# Designing an antibody Fv against D-alanyl carrier protein

The target is D-alanyl carrier protein from Bacillota: MDDIKQKVRSFLSKNKSTEQIKDDDDLFEKGFVDSLFSLQLIMYLEKEFRLRIKNKDINEDNFCSIDKIAETVTRLKKK

The starting Fv, numbered sequentially along each chain: VH: QVQLQQSGAELMKPGASVKISCKATGYTSRSLVIAWVKQRPGHGLEWIGEIFIGNGKTNYNEKFKGKATFTADTSSNTAYMQLSSLTSEDSAVYYCARLEGLLGQFDYWGQGTTLTVSS VL: DIQMTQTTSSLSASLGDRVTISCRASQDIFKFLNWYQQKPDGTVKLLIYYADVLHSGVPSRFSGSGSGTDYSLTISNLEQEDIATYFCQQGFTKPRTFGGGTKLEIK

Predicted complex (target, then binder):
Amino acid sequence: MDDIKQKVRSFLSKNKSTEQIKDDDDLFEKGFVDSLFSLQLIMYLEKEFRLRIKNKDINEDNFCSIDKIAETVTRLKKK
Amino acid sequence: QVQLQQSGAELMKPGASVKISCKATGYTSRSLVIAWVKQRPGHGLEWIGEIFIGNGKTNYNEKFKGKATFTADTSSNTAYMQLSSLTSEDSAVYYCARLEGLLGQFDYWGQGTTLTVSS
Amino acid sequence: DIQMTQTTSSLSASLGDRVTISCRASQDIFKFLNWYQQKPDGTVKLLIYYADVLHSGVPSRFSGSGSGTDYSLTISNLEQEDIATYFCQQGFTKPRTFGGGTKLEIK
Repeated sequence: MDDIKQKVRSFLSKNKSTEQIKDDDDLFEKGFVDSLFSLQLIMYLEKEFRLRIKNKDINEDNFCSIDKIAETVTRLKKK
Repeated sequence: QVQLQQSGAELMKPGASVKISCKATGYTSRSLVIAWVKQRPGHGLEWIGEIFIGNGKTNYNEKFKGKATFTADTSSNTAYMQLSSLTSEDSAVYYCARLEGLLGQFDYWGQGTTLTVSS
Repeated sequence: DIQMTQTTSSLSASLGDRVTISCRASQDIFKFLNWYQQKPDGTVKLLIYYADVLHSGVPSRFSGSGSGTDYSLTISNLEQEDIATYFCQQGFTKPRTFGGGTKLEIK
């Protein structure tokens, strides 16, 4: 979980500083996510964690924060 | 489940301004993005823009800059759209809808507000 | 701006039929394609998002498919309540844009 969060923060930091971002902050409200970024995030997660993210898993509730992304990755890795 | 309730129909004269409201209830998320959509017969559906209720950030379709102005009241979870300098071209049904930020869908819609502009 | 084209503006079918409604984008939208139903009374609901994911509460007789620039909505086992106009919409870029709509009527 913490390792997953650190990797996600590192990915997010390539475009914007994450110093002011809490793990439960809404990434869309903070301006981190648009359509192109959504594609890049999904591709990064699949490669980094060696998992498949199905279309039905791609929604705001699963990816709106660092916490939610980590929970989603953890869930998908167990399948 | 989110529900969006819009203010009632409006009959306006050219040159006036009107303010349409969209109140969200049943929403449990910390953040709400409300989009506005115009529908005229023969012109289909047009995205006007959106507002982040939590921080007031806006995105406007360039076509509607100067026509539409968005505001919000965070305490009541209500978004507002003001249309200025009304003409007959502004006669339409206006919807508010909740914008899902990851994939850009409108997952919940208000009932629509009919605006009629006539002399 | 990305144009969304629904070449069929009106479609007539019988109860129990399977119908397919097409939508084309002027450029790749990477499955950021959503489908909406507008009933005659003006009520609008999301049916399908991300090309093929069924929105909560939508009957399973609705399905979506496509990628790139070409997308479709399929309605199986057509019912009277499916009388509506169907719109596609791309969620990939701003301005967010809709297809012109396909009005479905039942004979």

Every structure and binding outcome here is a computational prediction, not a measurement.

## The heavy-chain loops around target E60

Heavy-chain G101, in CDR-H3, hydrogen-bonds through its backbone to target E60, while light-chain T93 grazes target S35. Does G101Q/T93I leave binding increased, decreased or unchanged?

Prediction: Increased. Q101 keeps the bond and rests against target F28 and E60, while I93 stays peripheral. The added packing probably helps, although neither mutation is tested alone. This variant becomes the baseline.

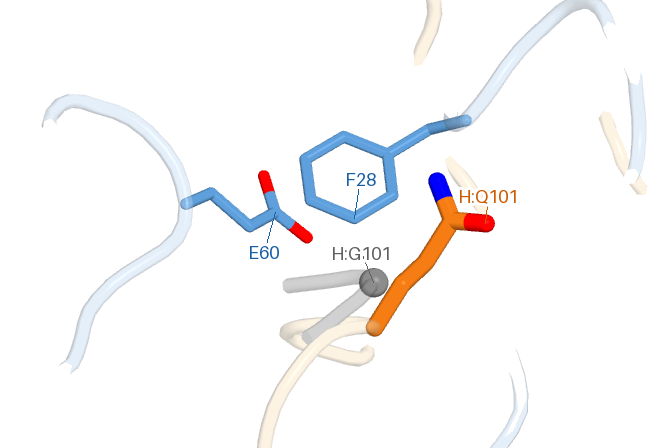
Heavy-chain G101Q, with the old residue gray, the new one orange, and target F28 and E60 blue. Here and below, any dashes link polar atoms that lie close in one sampled model; the text goes by what most predictions agree on, which may be fewer bonds.

Heavy-chain E100 bonds to the backbone of target E60 despite their like charges, and light-chain F32 lies against target S35 and S38. How would you characterise the effect of E100I/F32I?

Prediction: Unfavourable, as binding suffers greatly. I100 touches target E60 without bonding, I32 only brushes target S35, and heavy-chain R98 loses its salt bridge. Either mutation could be responsible.

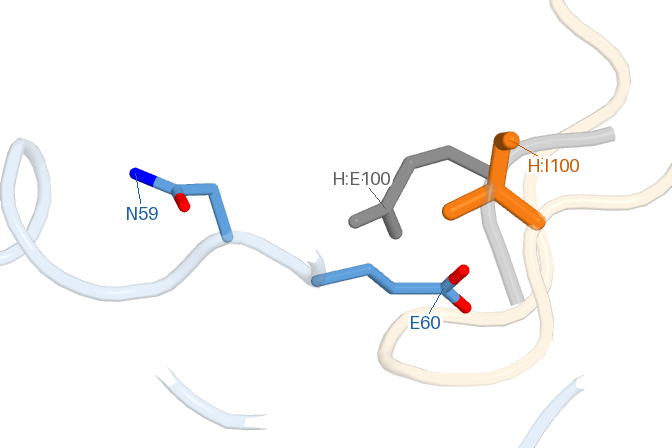
Heavy-chain E100I beside target N59 and E60.

Heavy-chain S31 skims target E29, and heavy-chain R98 forms a salt bridge with target E60. Is S31P/R98G affinity-enhancing, affinity-reducing or neutral?

Prediction: Strongly affinity-reducing. No reliable bound structure emerges. Lost charge pairing or altered loop shapes might be the cause.

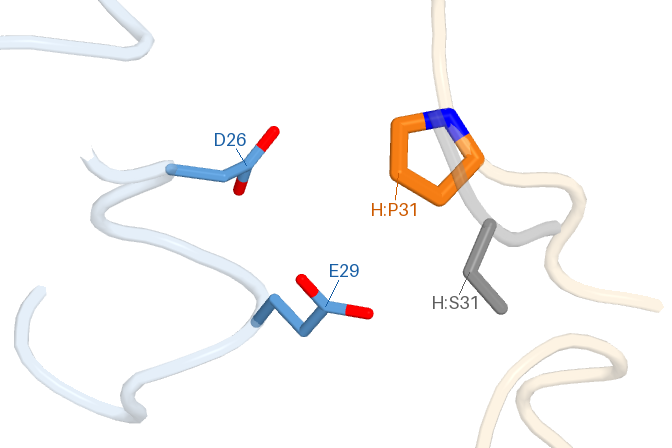
Heavy-chain S31P near target D26 and E29.

Heavy-chain L102 nestles among target F28, S38, I58, N59, E60 and F63, its backbone bonding to S38. If we make L102N, do we lose affinity?

Prediction: Yes, affinity falls sharply, and the Fv's placement becomes uncertain. A polar amide probably suits this largely hydrophobic pocket poorly.

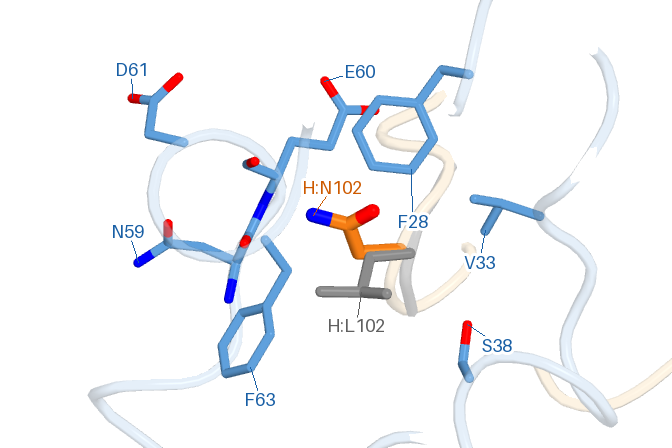
Heavy-chain L102N laid onto the baseline pose, among target F28, S38, E60 and F63.

## CDR-L2 and target N55

Light-chain Y50 leans on target N55 and I58. Does Y50S outperform the baseline at binding?

Prediction: No, it underperforms badly. Serine touches target N55 and adds a backbone hydrogen bond, but misses I58. The ring's bulk may support this edge of the interface.

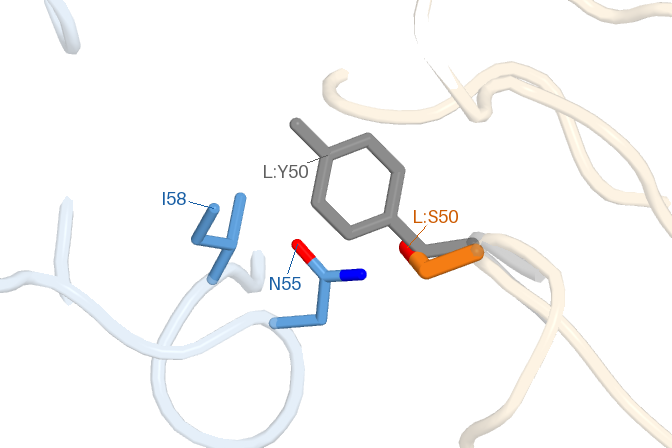
Light-chain Y50S with target N55 and I58.

Light-chain D52 hydrogen-bonds to target N55. Which bin fits D52H: stronger binder, weaker binder or no change?

Prediction: Essentially no change, and the baseline keeps D52. Histidine scarcely reaches target N55, and light-chain F30 and Y50 lose their packing. New contacts, from heavy-chain F52 to target E29 and light-chain F92 to target L36, may compensate.

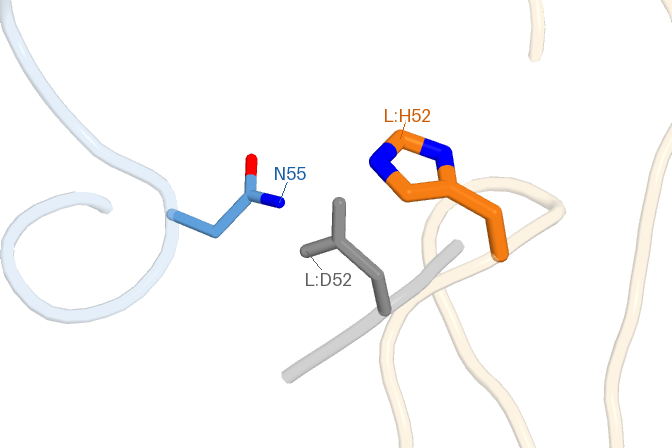
Light-chain D52H beside target N55.

## The target F28 pocket and its surroundings

Heavy-chain Q101 contacts target F28 and E60, and light-chain V53 contacts target N55 and K56. Is binding increased, decreased or unchanged by Q101Y/V53D?

Prediction: Greatly decreased. With no dependable model of the complex, contacts cannot say whether the bulky ring, the new charge or both are at fault.

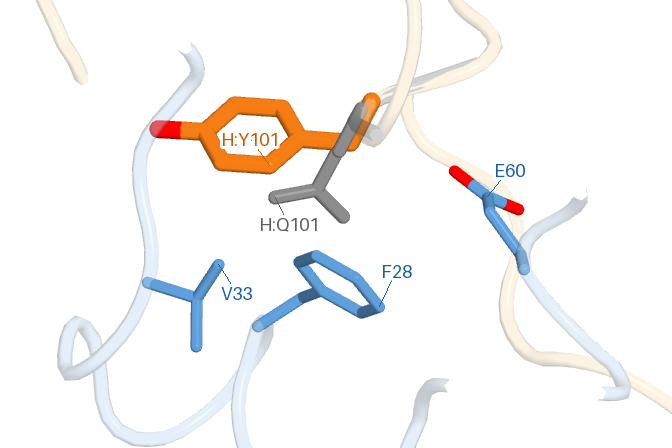
Heavy-chain Q101Y with target F28, V33 and E60.

Heavy-chain L102 fills the pocket by target F28, while light-chain G91 grazes target S35. How would you characterise L102I/G91P?

Prediction: Unfavourable, as binding suffers. I102 stays in the pocket but loses packing against target S38 and E60, and P91 gains a backbone bond to target S35. Isoleucine's branching may fit less well, though proline could share the blame.

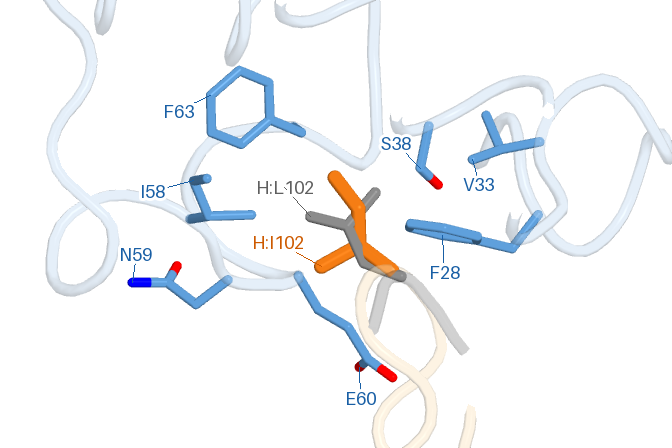
Heavy-chain L102I among target F28, S38, I58 and F63.

Heavy-chain R30, in CDR-H1, forms salt bridges with target D26, E60 and D61, and light-chain D52 bonds to target N55. Is R30S/D52E affinity-enhancing, affinity-reducing or neutral?

Prediction: Strongly affinity-reducing, with no trustworthy binding arrangement. Removing a positive charge from this acidic patch is a plausible cause, but D52E may contribute.

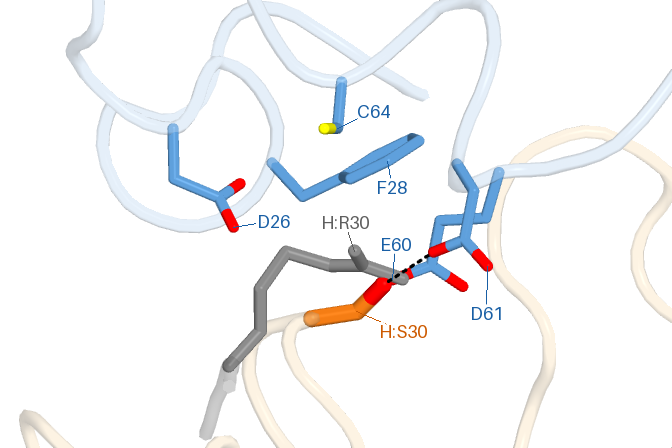
Heavy-chain R30S facing target D26, E60 and D61.

Heavy-chain E100 sits against the like-charged target E60 and bonds to its backbone. If we make E100Y, do we lose affinity?

Prediction: No, affinity is roughly kept, and the baseline stands. Tyrosine preserves the bond and reaches target N59, but heavy-chain R98 loses its bridge to target E60. Gains and losses may cancel.

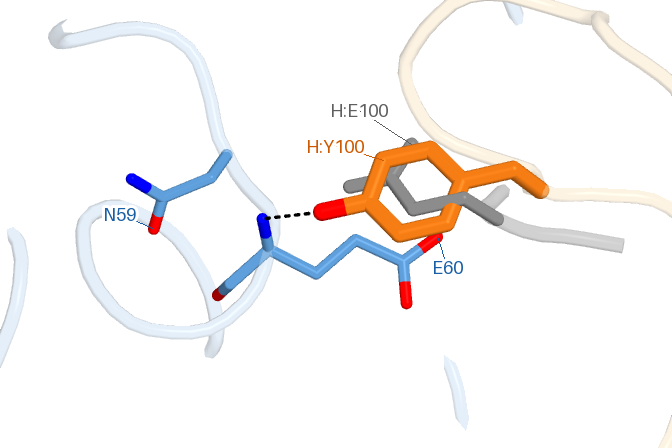
Heavy-chain E100Y beside target N59 and E60.

Heavy-chain R30 pairs with target D26, E60 and D61, while light-chain F30 rests on target L39. Does R30K/F30W outperform the baseline?

Prediction: No, it underperforms. W30 still meets target L39, but K30 trades the salt bridges for a bond to the backbone of target D24. Lysine may be unable to span several acids as arginine does, though its effect is not isolated.

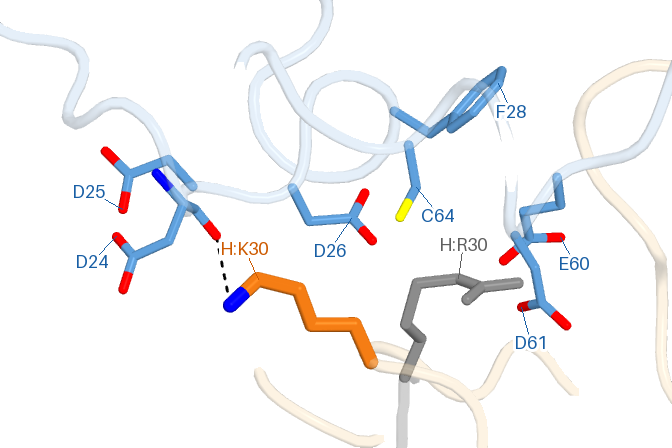
Heavy-chain R30K with target D24, D26, E60 and D61.

Heavy-chain L102 lies against hydrophobic target F28, I58 and F63. Does L102H sort as a stronger binder, a weaker binder or no change?

Prediction: A much weaker binder, without a well-defined complex. As with asparagine, the pocket seems to disfavour a polar side chain.

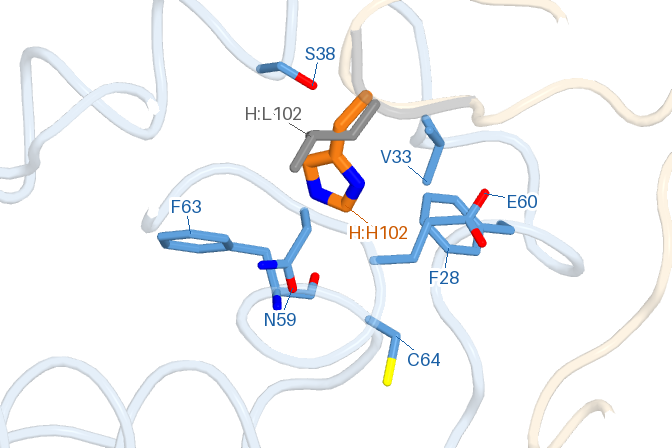
Heavy-chain L102H among target F28, S38 and F63.

## The target helix from S35 to L39

Light-chain F92, in CDR-L3, touches target S35 and bonds to it through its backbone. Does F92L leave binding increased, decreased or unchanged?

Prediction: Increased. L92 settles against target L36 and L39, with a backbone-to-backbone bond to L36, and heavy-chain Q101 gains bonds to target S35. The smaller hydrophobic side chain probably fits the helix better. F92L joins the baseline.

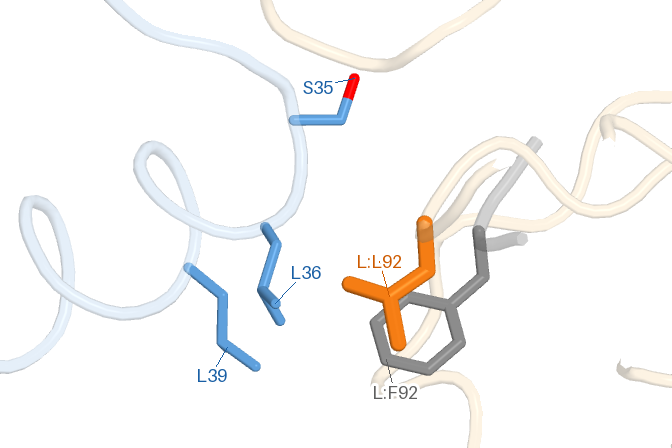
Light-chain F92L with target S35, L36 and L39.

Heavy-chain K57 just reaches target G31, and light-chain F30 contacts target L39. How would you characterise K57N/F30Y?

Prediction: Unfavourable, as binding suffers. N57 has no lasting target contact, while Y30 remains on target L39. These small differences do not clearly explain the loss.

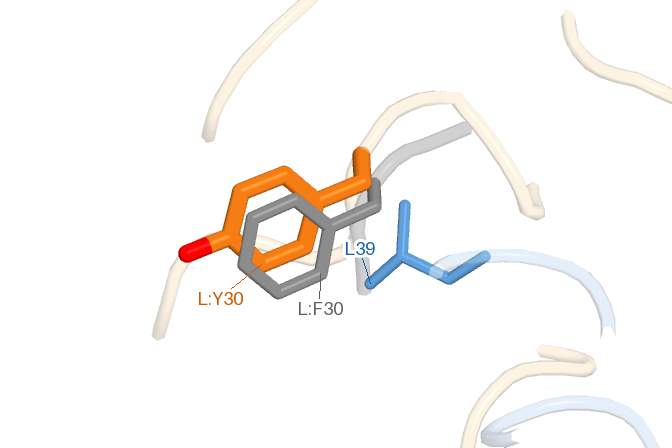
Light-chain F30Y beside target L39.

## CDR-H1 and CDR-H3

Heavy-chain R30 now bridges target D26 and E60 and touches target E29. Is R30Y affinity-enhancing, affinity-reducing or neutral?

Prediction: Affinity-reducing. Tyrosine lies against target E60 and D61 without salt bridges. Together with the serine and lysine variants, this suggests that both arginine's charge and its shape matter.

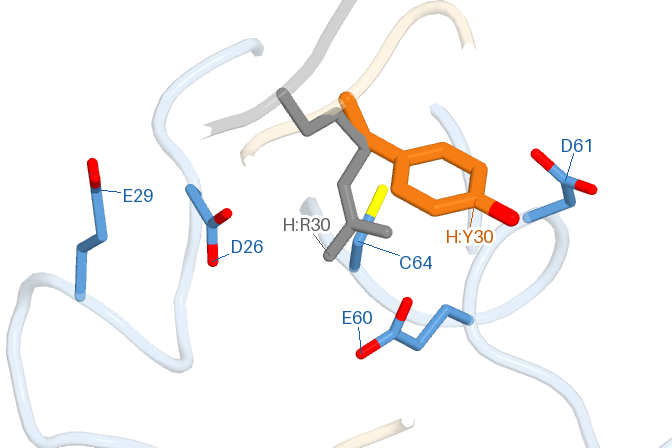
Heavy-chain R30Y near target D26, E29, E60 and D61.

Heavy-chain Q101 touches target F28 and makes backbone bonds to target S35 and E60. If we make Q101Y alone, do we lose affinity?

Prediction: Yes, affinity falls. Tyrosine keeps target F28 and adds D34, but loses the backbone-to-backbone bond with S35. Its rigid ring may displace the loop, where flexible glutamine can adapt.

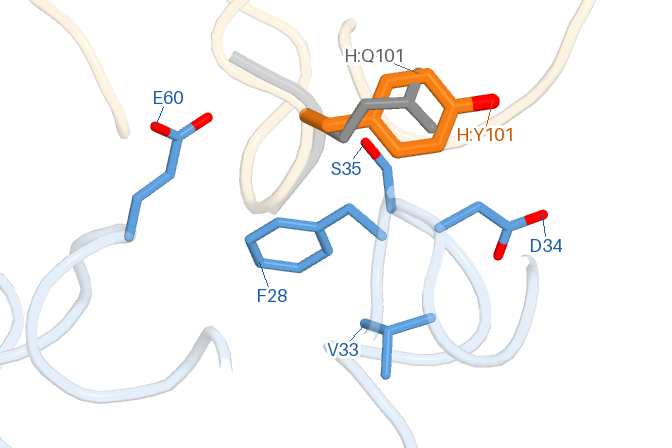
Heavy-chain Q101Y with target F28, D34, S35 and E60.

Heavy-chain E100 still presses its negative charge close to target E60. Does E100S outperform the baseline?

Prediction: Yes, it outperforms. Serine hydrogen-bonds to target E60 and heavy-chain R98 gains a bridge to target E29, although heavy-chain Q101 and light-chain L92 give up some backbone bonding. Since tyrosine removes the charge without a predicted gain, serine's small, polar side chain probably matters too. E100S joins the baseline.

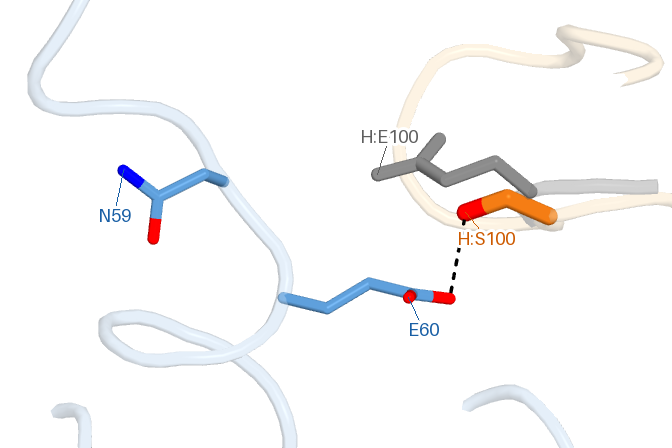
Heavy-chain E100S beside target N59 and E60.

Heavy-chain L103 contacts target I58, and the backbone of heavy-chain G104 bonds to target S35. Which bin fits L103I/G104R: stronger binder, weaker binder or no change?

Prediction: A much weaker binder. I103 retains its contact and R104 bonds to the backbone of target D34 and S35, but heavy-chain V33 and F52 lose packing along target E29 to G31. Arginine's bulk may shift the Fv, though the two mutations are not separated.

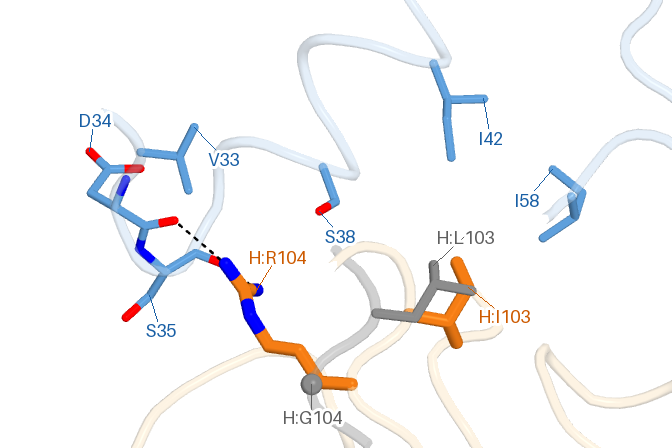
Heavy-chain L103I/G104R with target D34, S35 and I58.

## The whole interface

The best design carries heavy-chain E100S/G101Q and light-chain F92L/T93I. It is predicted to bind far better than the starting Fv, through a confidently modelled interface.

Its sequence: VH: QVQLQQSGAELMKPGASVKISCKATGYTSRSLVIAWVKQRPGHGLEWIGEIFIGNGKTNYNEKFKGKATFTADTSSNTAYMQLSSLTSEDSAVYYCARLSQLLGQFDYWGQGTTLTVSS VL: DIQMTQTTSSLSASLGDRVTISCRASQDIFKFLNWYQQKPDGTVKLLIYYADVLHSGVPSRFSGSGSGTDYSLTISNLEQEDIATYFCQQGLIKPRTFGGGTKLEIK

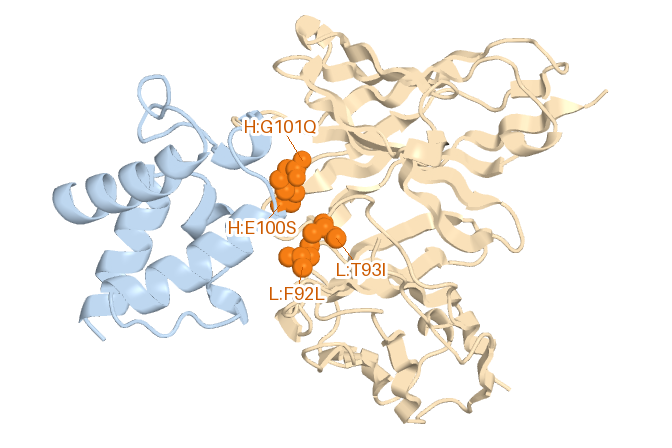
The final complex, with the target pale blue, the binder pale orange and the mutated side chains as orange spheres.

The predictions favour leucine at heavy-chain 102, in the pocket lined by target F28, I58 and F63, with a flexible glutamine beside it at 101. Facing the acidic surface around target E60, they favour heavy-chain R30, a small hydrogen-bonding residue at heavy-chain 100 and, less certainly, heavy-chain R98. They also favour leucine at light-chain 92 against target L36 and L39, and tyrosine at light-chain 50 by target N55 and I58. Light-chain 52 tolerates histidine, and light-chain I93 has no demonstrated benefit of its own.

The predictions argue against polar residues at heavy-chain 102, tyrosine at heavy-chain 30 or 101, and serine at light-chain 50. On the weaker evidence of paired mutations, they also favour keeping heavy-chain G104 small and light-chain F32 aromatic.